# Redesigning a minibinder for a DUF1292 protein

The target was a DUF1292 domain-containing protein from Bacillota: MDKIKFTFEETGENVVFCVLGNTQVNEVAYILVVDENEIEDEDMTAYILKATEADDMDIIYEIVDNDEELSVVVPILEKFLDDFEIEL

The starting minibinder was: RPLRISSGASDSSSGDSPYDGSRLRADMESVREILRENGYDPDELSPAEIMLRAAAIVAAKARESSQ

In silico complex, binder last:
């Protein structure tokens, strides 16, 4: 399973997320990610990240916290999950 | 904010997130390598397209492990 390393800008902490799915809505790219340590759990904590800035060196993501955005992208991203549901 | 992914028998929980802050940075070089390994040319894609395409590759590889 391929994984992508992210760094939180405010704390400098590194985290490795597994990307479970992706979509593009209104030309905004969203990804569904889960901590690599939780990928085999029956209950996983996921985040939806949206790309807000990108350059040759870095891509900046923000964790989606807007209920309207979540209502749109979550049903789409659930298609990448076979036996799981995302709870809003 | 954190979301719960469950197989249908879980209580919802609001949450404490182990990840403070709302902004994350991904290293573009690592993402480009994912694309190159899969036959894409990241030099012809915008940075946003690079990330979207790499995410699709990673997700597809996770599904292939079941075939």

All structures and outcomes here were predicted by computation, and none was measured in an experiment.

## Trial 1: S6H+S7I+R23Y

With S6H+S7I+R23Y introduced, the predicted verdict for binding was improvement. The pose shifted, and binder position 6 traded hydrogen bonds with target E85 and E87 for backbone pairing with M44 and A46. Where S7 had rested on target F84, I7 reached A46, I48, L70, I86 and L88, a greasy patch suited to isoleucine. On the binder's second strand, Y23 gave up a salt bridge to target E9 but added packing against I60. All three substitutions entered the template, the running best design.

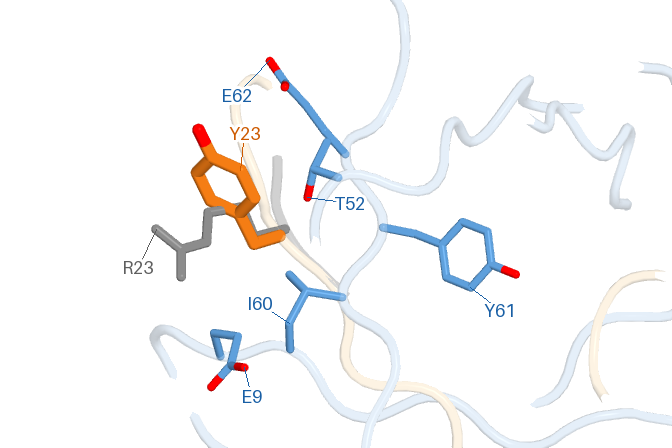
R23Y near target E9, I60 and E62, with the old side chain gray, the new one orange and target residues blue. Each close-up shows one of several predicted models, with close polar atoms joined by dashes; a bond that most other predictions lack is treated as absent in the text.

## Trial 2: Y23R+A48V+M51W

Y23R+A48V+M51W was flagged as probably looser than the template in the model. R23 regained the salt bridge to target E9 and added one to E53, but left E62. In the binder's second helix, V48 made no lasting contact, while W51 lost methionine's packing on target I4, F6 and Y61 and lay against A54 and I59. The rigid ring may have fitted poorly where a flexible chain had settled.

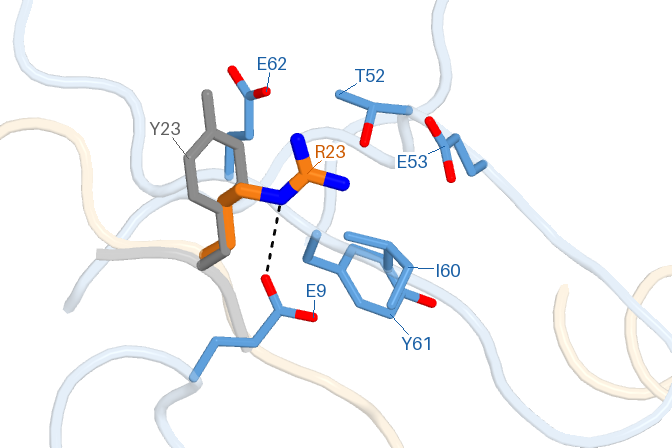
Y23R beside target E9, E53, I60 and E62.

## Trial 3: A26D+P47Y+A59I

Checked in silico, A26D+P47Y+A59I looked like a large downgrade. The binder could not be placed reliably, leaving only the old contacts as clues. A26 had sat against target F6 and Y61, P47 against D56 and I59, and A59 against V19, L20 and G21. Burying a charge between aromatic rings could have been costly, as could crowding either helix site.

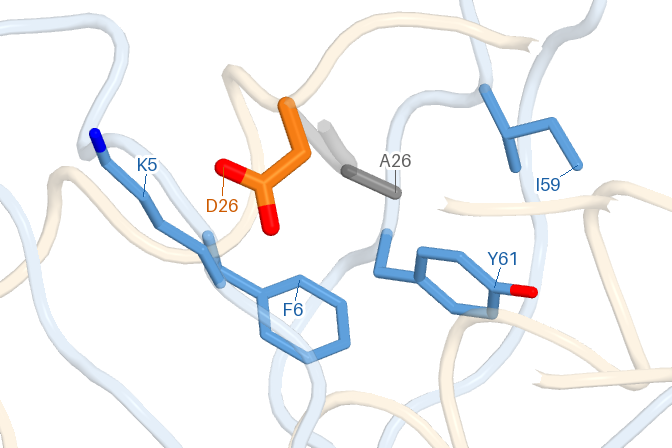
A26D laid onto the earlier design's pose, near target F6, I59 and Y61.

## Trial 4: P2N+R25V+M28N

When P2N+R25V+M28N was introduced into the template, predicted binding weakened. V25 preserved backbone pairing with target T7 but lost arginine's salt bridges to E9 and D58. The asparagines gave up packing, on target F84 and E85 for N2 and on I59 for N28. Any of these losses could have mattered.

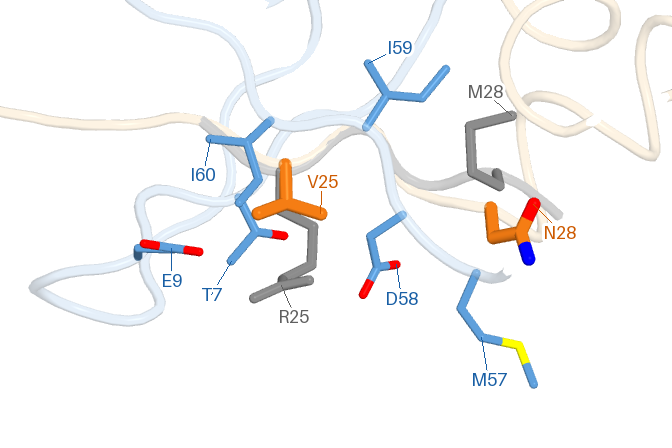
R25V+M28N near target E9, M57, D58 and I59.

## Trial 5: G8K+S66M

For G8K+S66M, the computed verdict was essentially no change. K8 kept the binder loop's backbone bond to target A46 and added packing on T45 and Y47. At the end of the second helix, M66 reached target I39 and F84, where serine had only grazed D83. The extra contacts brought no evident benefit, and the template stood.

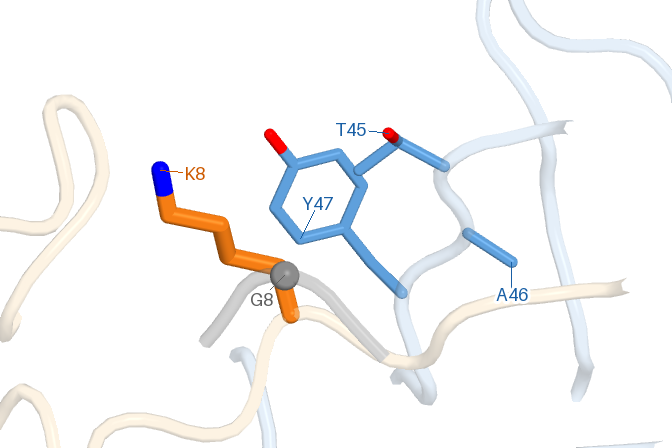
G8K alongside target T45, A46 and Y47.

## Trial 6: S22K+S65F

The prediction flagged S22K+S65F as probably looser than the template. Just before the binder's second strand, K22 kept a backbone bond to target I63, but lost serine's contact with F8 and formed no salt bridge. F65 found target M1, where serine had lacked a steady partner. An unpaired charge or a poorly buried ring might have been responsible.

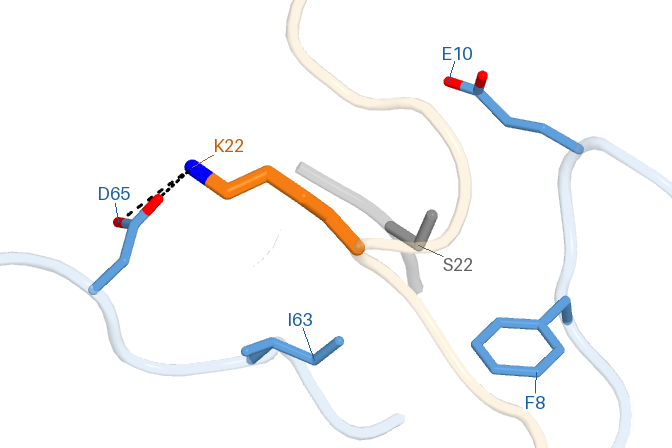
S22K near target F8, I63 and D65.

## Trial 7: A26P+S66M

In silico, A26P+S66M looked like an upgrade. Proline, which has no amide hydrogen, lost alanine's backbone bond to target I59, yet nestled against that residue as well as F6 and Y61. Its nonpolar ring may also have steadied the end of the binder's second strand. M66 lay against target M44 and F84. The pair joined the template, their separate contributions unresolved.

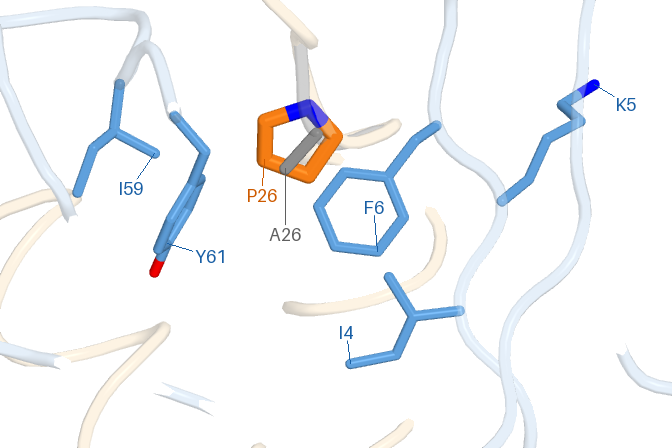
A26P against target F6, I59 and Y61.

## Trial 8: H6R+S30N

When H6R+S30N was introduced, modelled binding was left essentially unchanged. R6 kept the strand pairing with target M44 and A46 and replaced histidine's contacts with E87 by a salt bridge. In the binder's first helix, N30 made new hydrogen bonds to the backbone of target K3 and K5. Packing lost elsewhere may have offset these gains, and neither substitution was kept.

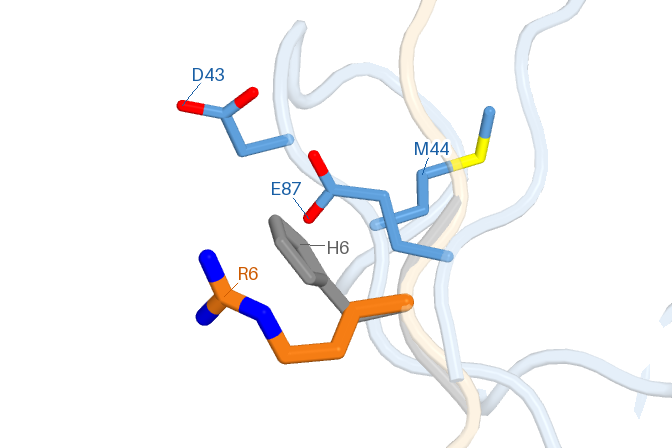
H6R near target D43, M44 and E87.

## Trial 9: D20P+A48M

With D20P+A48M, the predicted verdict was no real change. P20 removed a negative charge near target D65 and touched F8, T11 and E13. M48 leaned on target A51 and I59, where alanine had only brushed I59. Both looked helpful, but binder A9, D11 and Y19 each lost a contact, perhaps cancelling the benefit. The template stayed.

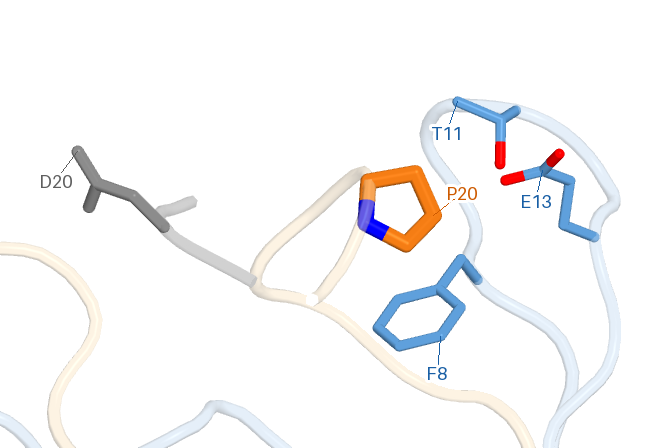
D20P near target F8, T11 and E13, with the old binder laid onto the new pose.

## Trial 10: G8K+S30N

G8K+S30N came out of the calculation as probably indistinguishable from the template. K8 again added contacts with target T45 and Y47, and N30 again bonded to the backbone of target K3 and K5. Meanwhile, binder I7, A9 and D11 each lost a contact, suggesting a trade around the loop. The pair was not carried forward.

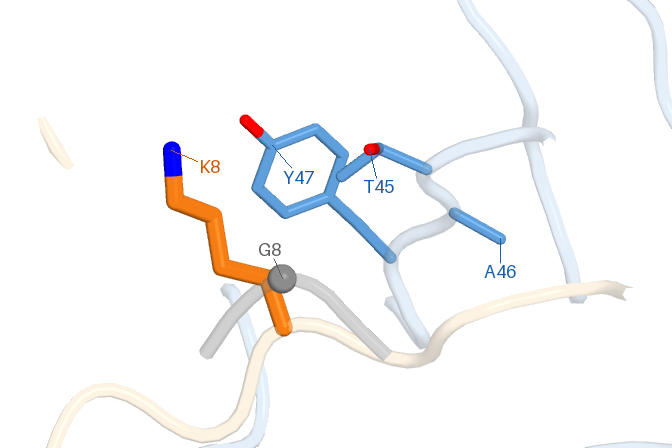
G8K next to target T45, A46 and Y47.

## Trial 11: S22K+A56S

Checked computationally, S22K+A56S looked like an upgrade. In place of serine's contact with target F8, K22 this time formed salt bridges with E62 and D65, plus hydrogen bonds from its backbone to E10 and I63. S56 turned a glancing contact with target N22 into a hydrogen bond. Finding acidic partners may explain why lysine fared differently than in trial 6, though both the template and the accompanying substitution had changed. Both were adopted.

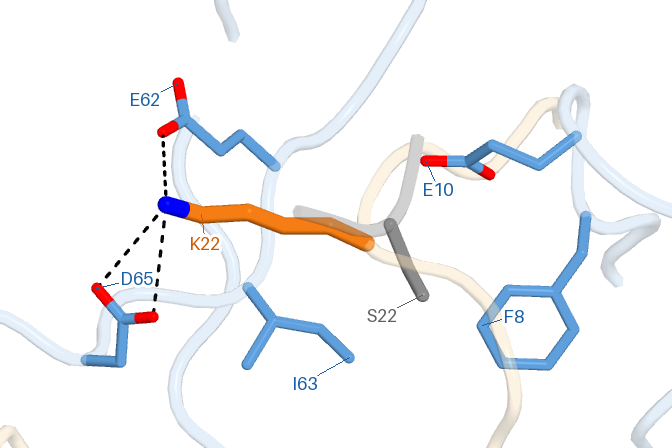
S22K among target E10, E62, I63 and D65.

## Trial 12: G8K+D11N

When G8K+D11N went into the template, expected binding weakened. K8 made its familiar contacts with target T45 and Y47. Despite nearby like charges, binder D11 had hydrogen-bonded to target D65 and D67 and rested against N66, whereas N11 held on to none of them. Since G8K had appeared in two neutral pairs, suspicion fell on D11N, although it was not tried alone.

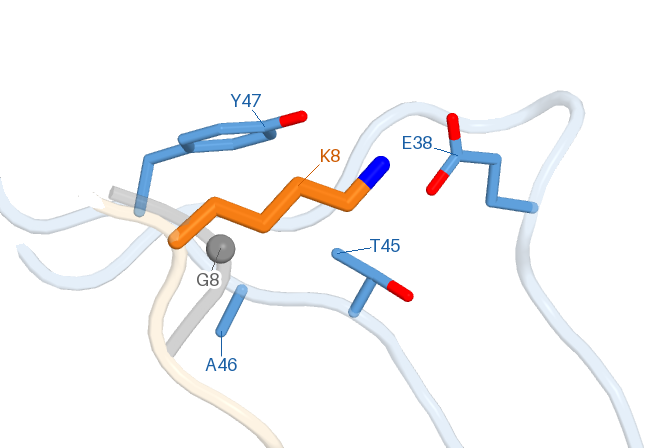
G8K with target E38, T45, A46 and Y47.

## Trial 13: R4H+A55L

R4H+A55L was flagged as probably looser in the prediction. H4 retained backbone pairing with target E42 and M44 and added contacts with E85 and E87. L55 exchanged alanine's contact with target N22 for V19, I31 and Y61, while binder A59 slipped off target L20. Leucine may have nudged the helix, but the contacts did not clearly explain the decline.

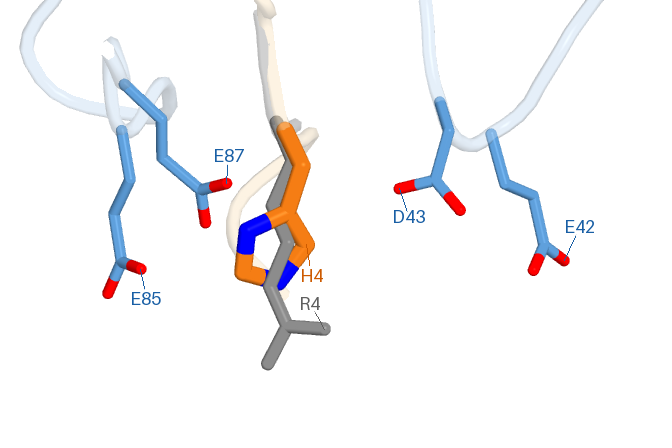
R4H near target E42, E85 and E87.

## Trial 14: Y23F+M66R

On a computational check, Y23F+M66R looked like a wash. F23 reproduced tyrosine's contacts with target E9, E10, I60 and E62, suggesting the hydroxyl was dispensable. R66 stayed on target F84 but traded methionine's packing on M1, I39 and M44 for a salt bridge with D83. The template was retained.

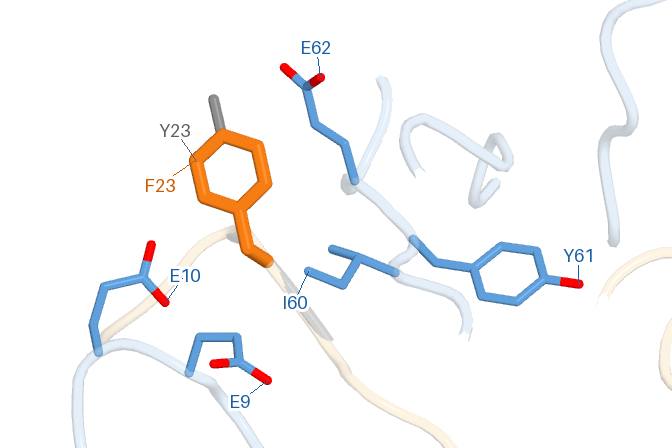
Y23F among target E9, E10, I60 and E62.

## Trial 15: G8V

When G8V alone was introduced, predicted binding weakened. Valine kept the backbone bond to target A46 and added contact with Y47, but the preceding strand repacked. Binder I5 lost target A46 and I86, and binder I7 swapped L70 for L32 and V74. Unbranched lysine had seemed tolerable here, so valine's branching close to the backbone may have strained the loop.

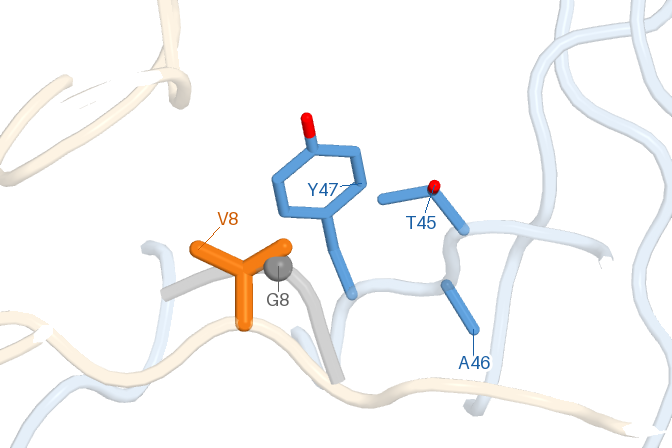
G8V beside target T45, A46 and Y47.

## Trial 16: H6R

With H6R alone, the predicted verdict was improvement. Arginine preserved histidine's backbone bonds to target M44 and A46 and added packing against E87. A positive charge plausibly suited this acidic neighborhood, although no salt bridge appeared. Trial 8 had shown that bridge without a net gain, so S30N or the older template may have masked the benefit. H6R was kept.

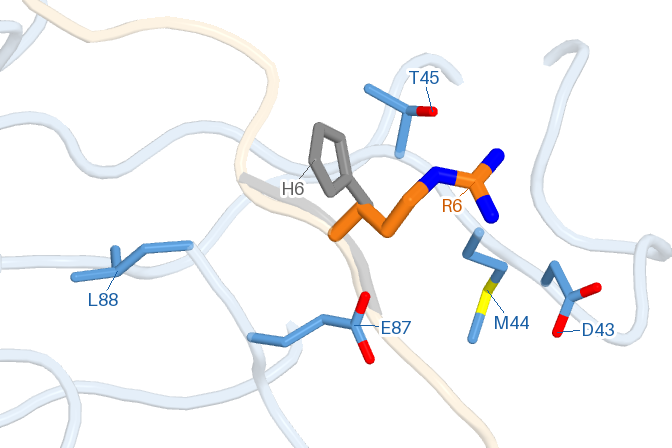
H6R beside target D43, M44 and E87.

## The final design

The best design carried S6R+S7I+S22K+R23Y+A26P+A56S+S66M and was predicted to bind far better than the start, with a confidently modelled interface.

Its sequence was: RPLRIRIGASDSSSGDSPYDGKYLRPDMESVREILRENGYDPDELSPAEIMLRAASIVAAKARESMQ

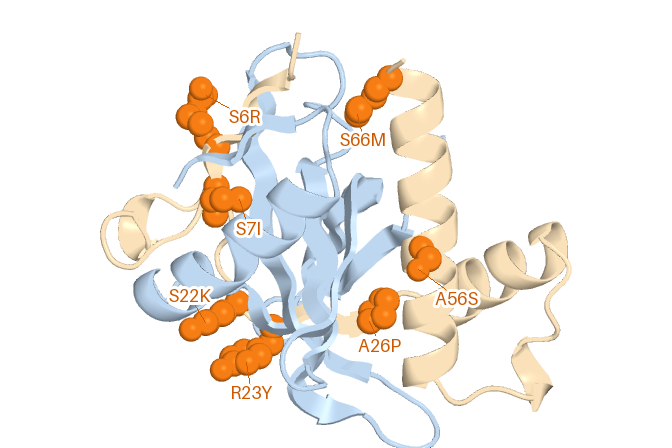
The final complex, with the target pale blue, the binder pale orange and side chains that differ from the start as orange spheres.

## What this target wants from a binder

The predictions favored two binder strands pairing with the target's backbone and covering its hydrophobic patches. On the first, that meant isoleucines at positions 5 and 7, with arginine at 6 beside target E87, the only gain traced to a single substitution. On the second, the best design had an aromatic ring at 23, leucine at 24 against the target's phenylalanines, arginine at 25 near target E9, and compact, nonpolar proline at 26.

Around those strands, the favored binder had glycine at 8, aspartate at 11 and lysine at 22 within reach of target E62 and D65. Its second helix offered flexible methionines at 51 and 66, alanines at 55 and 59, and a small hydrogen-bonding side chain at 56.

The predictions disfavored valine at binder position 8. Less certainly, since these came in combinations, they argued against asparagine at 11, valine at 25, aspartate at 26 and extra bulk at 47, 51, 55 or 59. Added contacts often failed to help when existing ones slipped.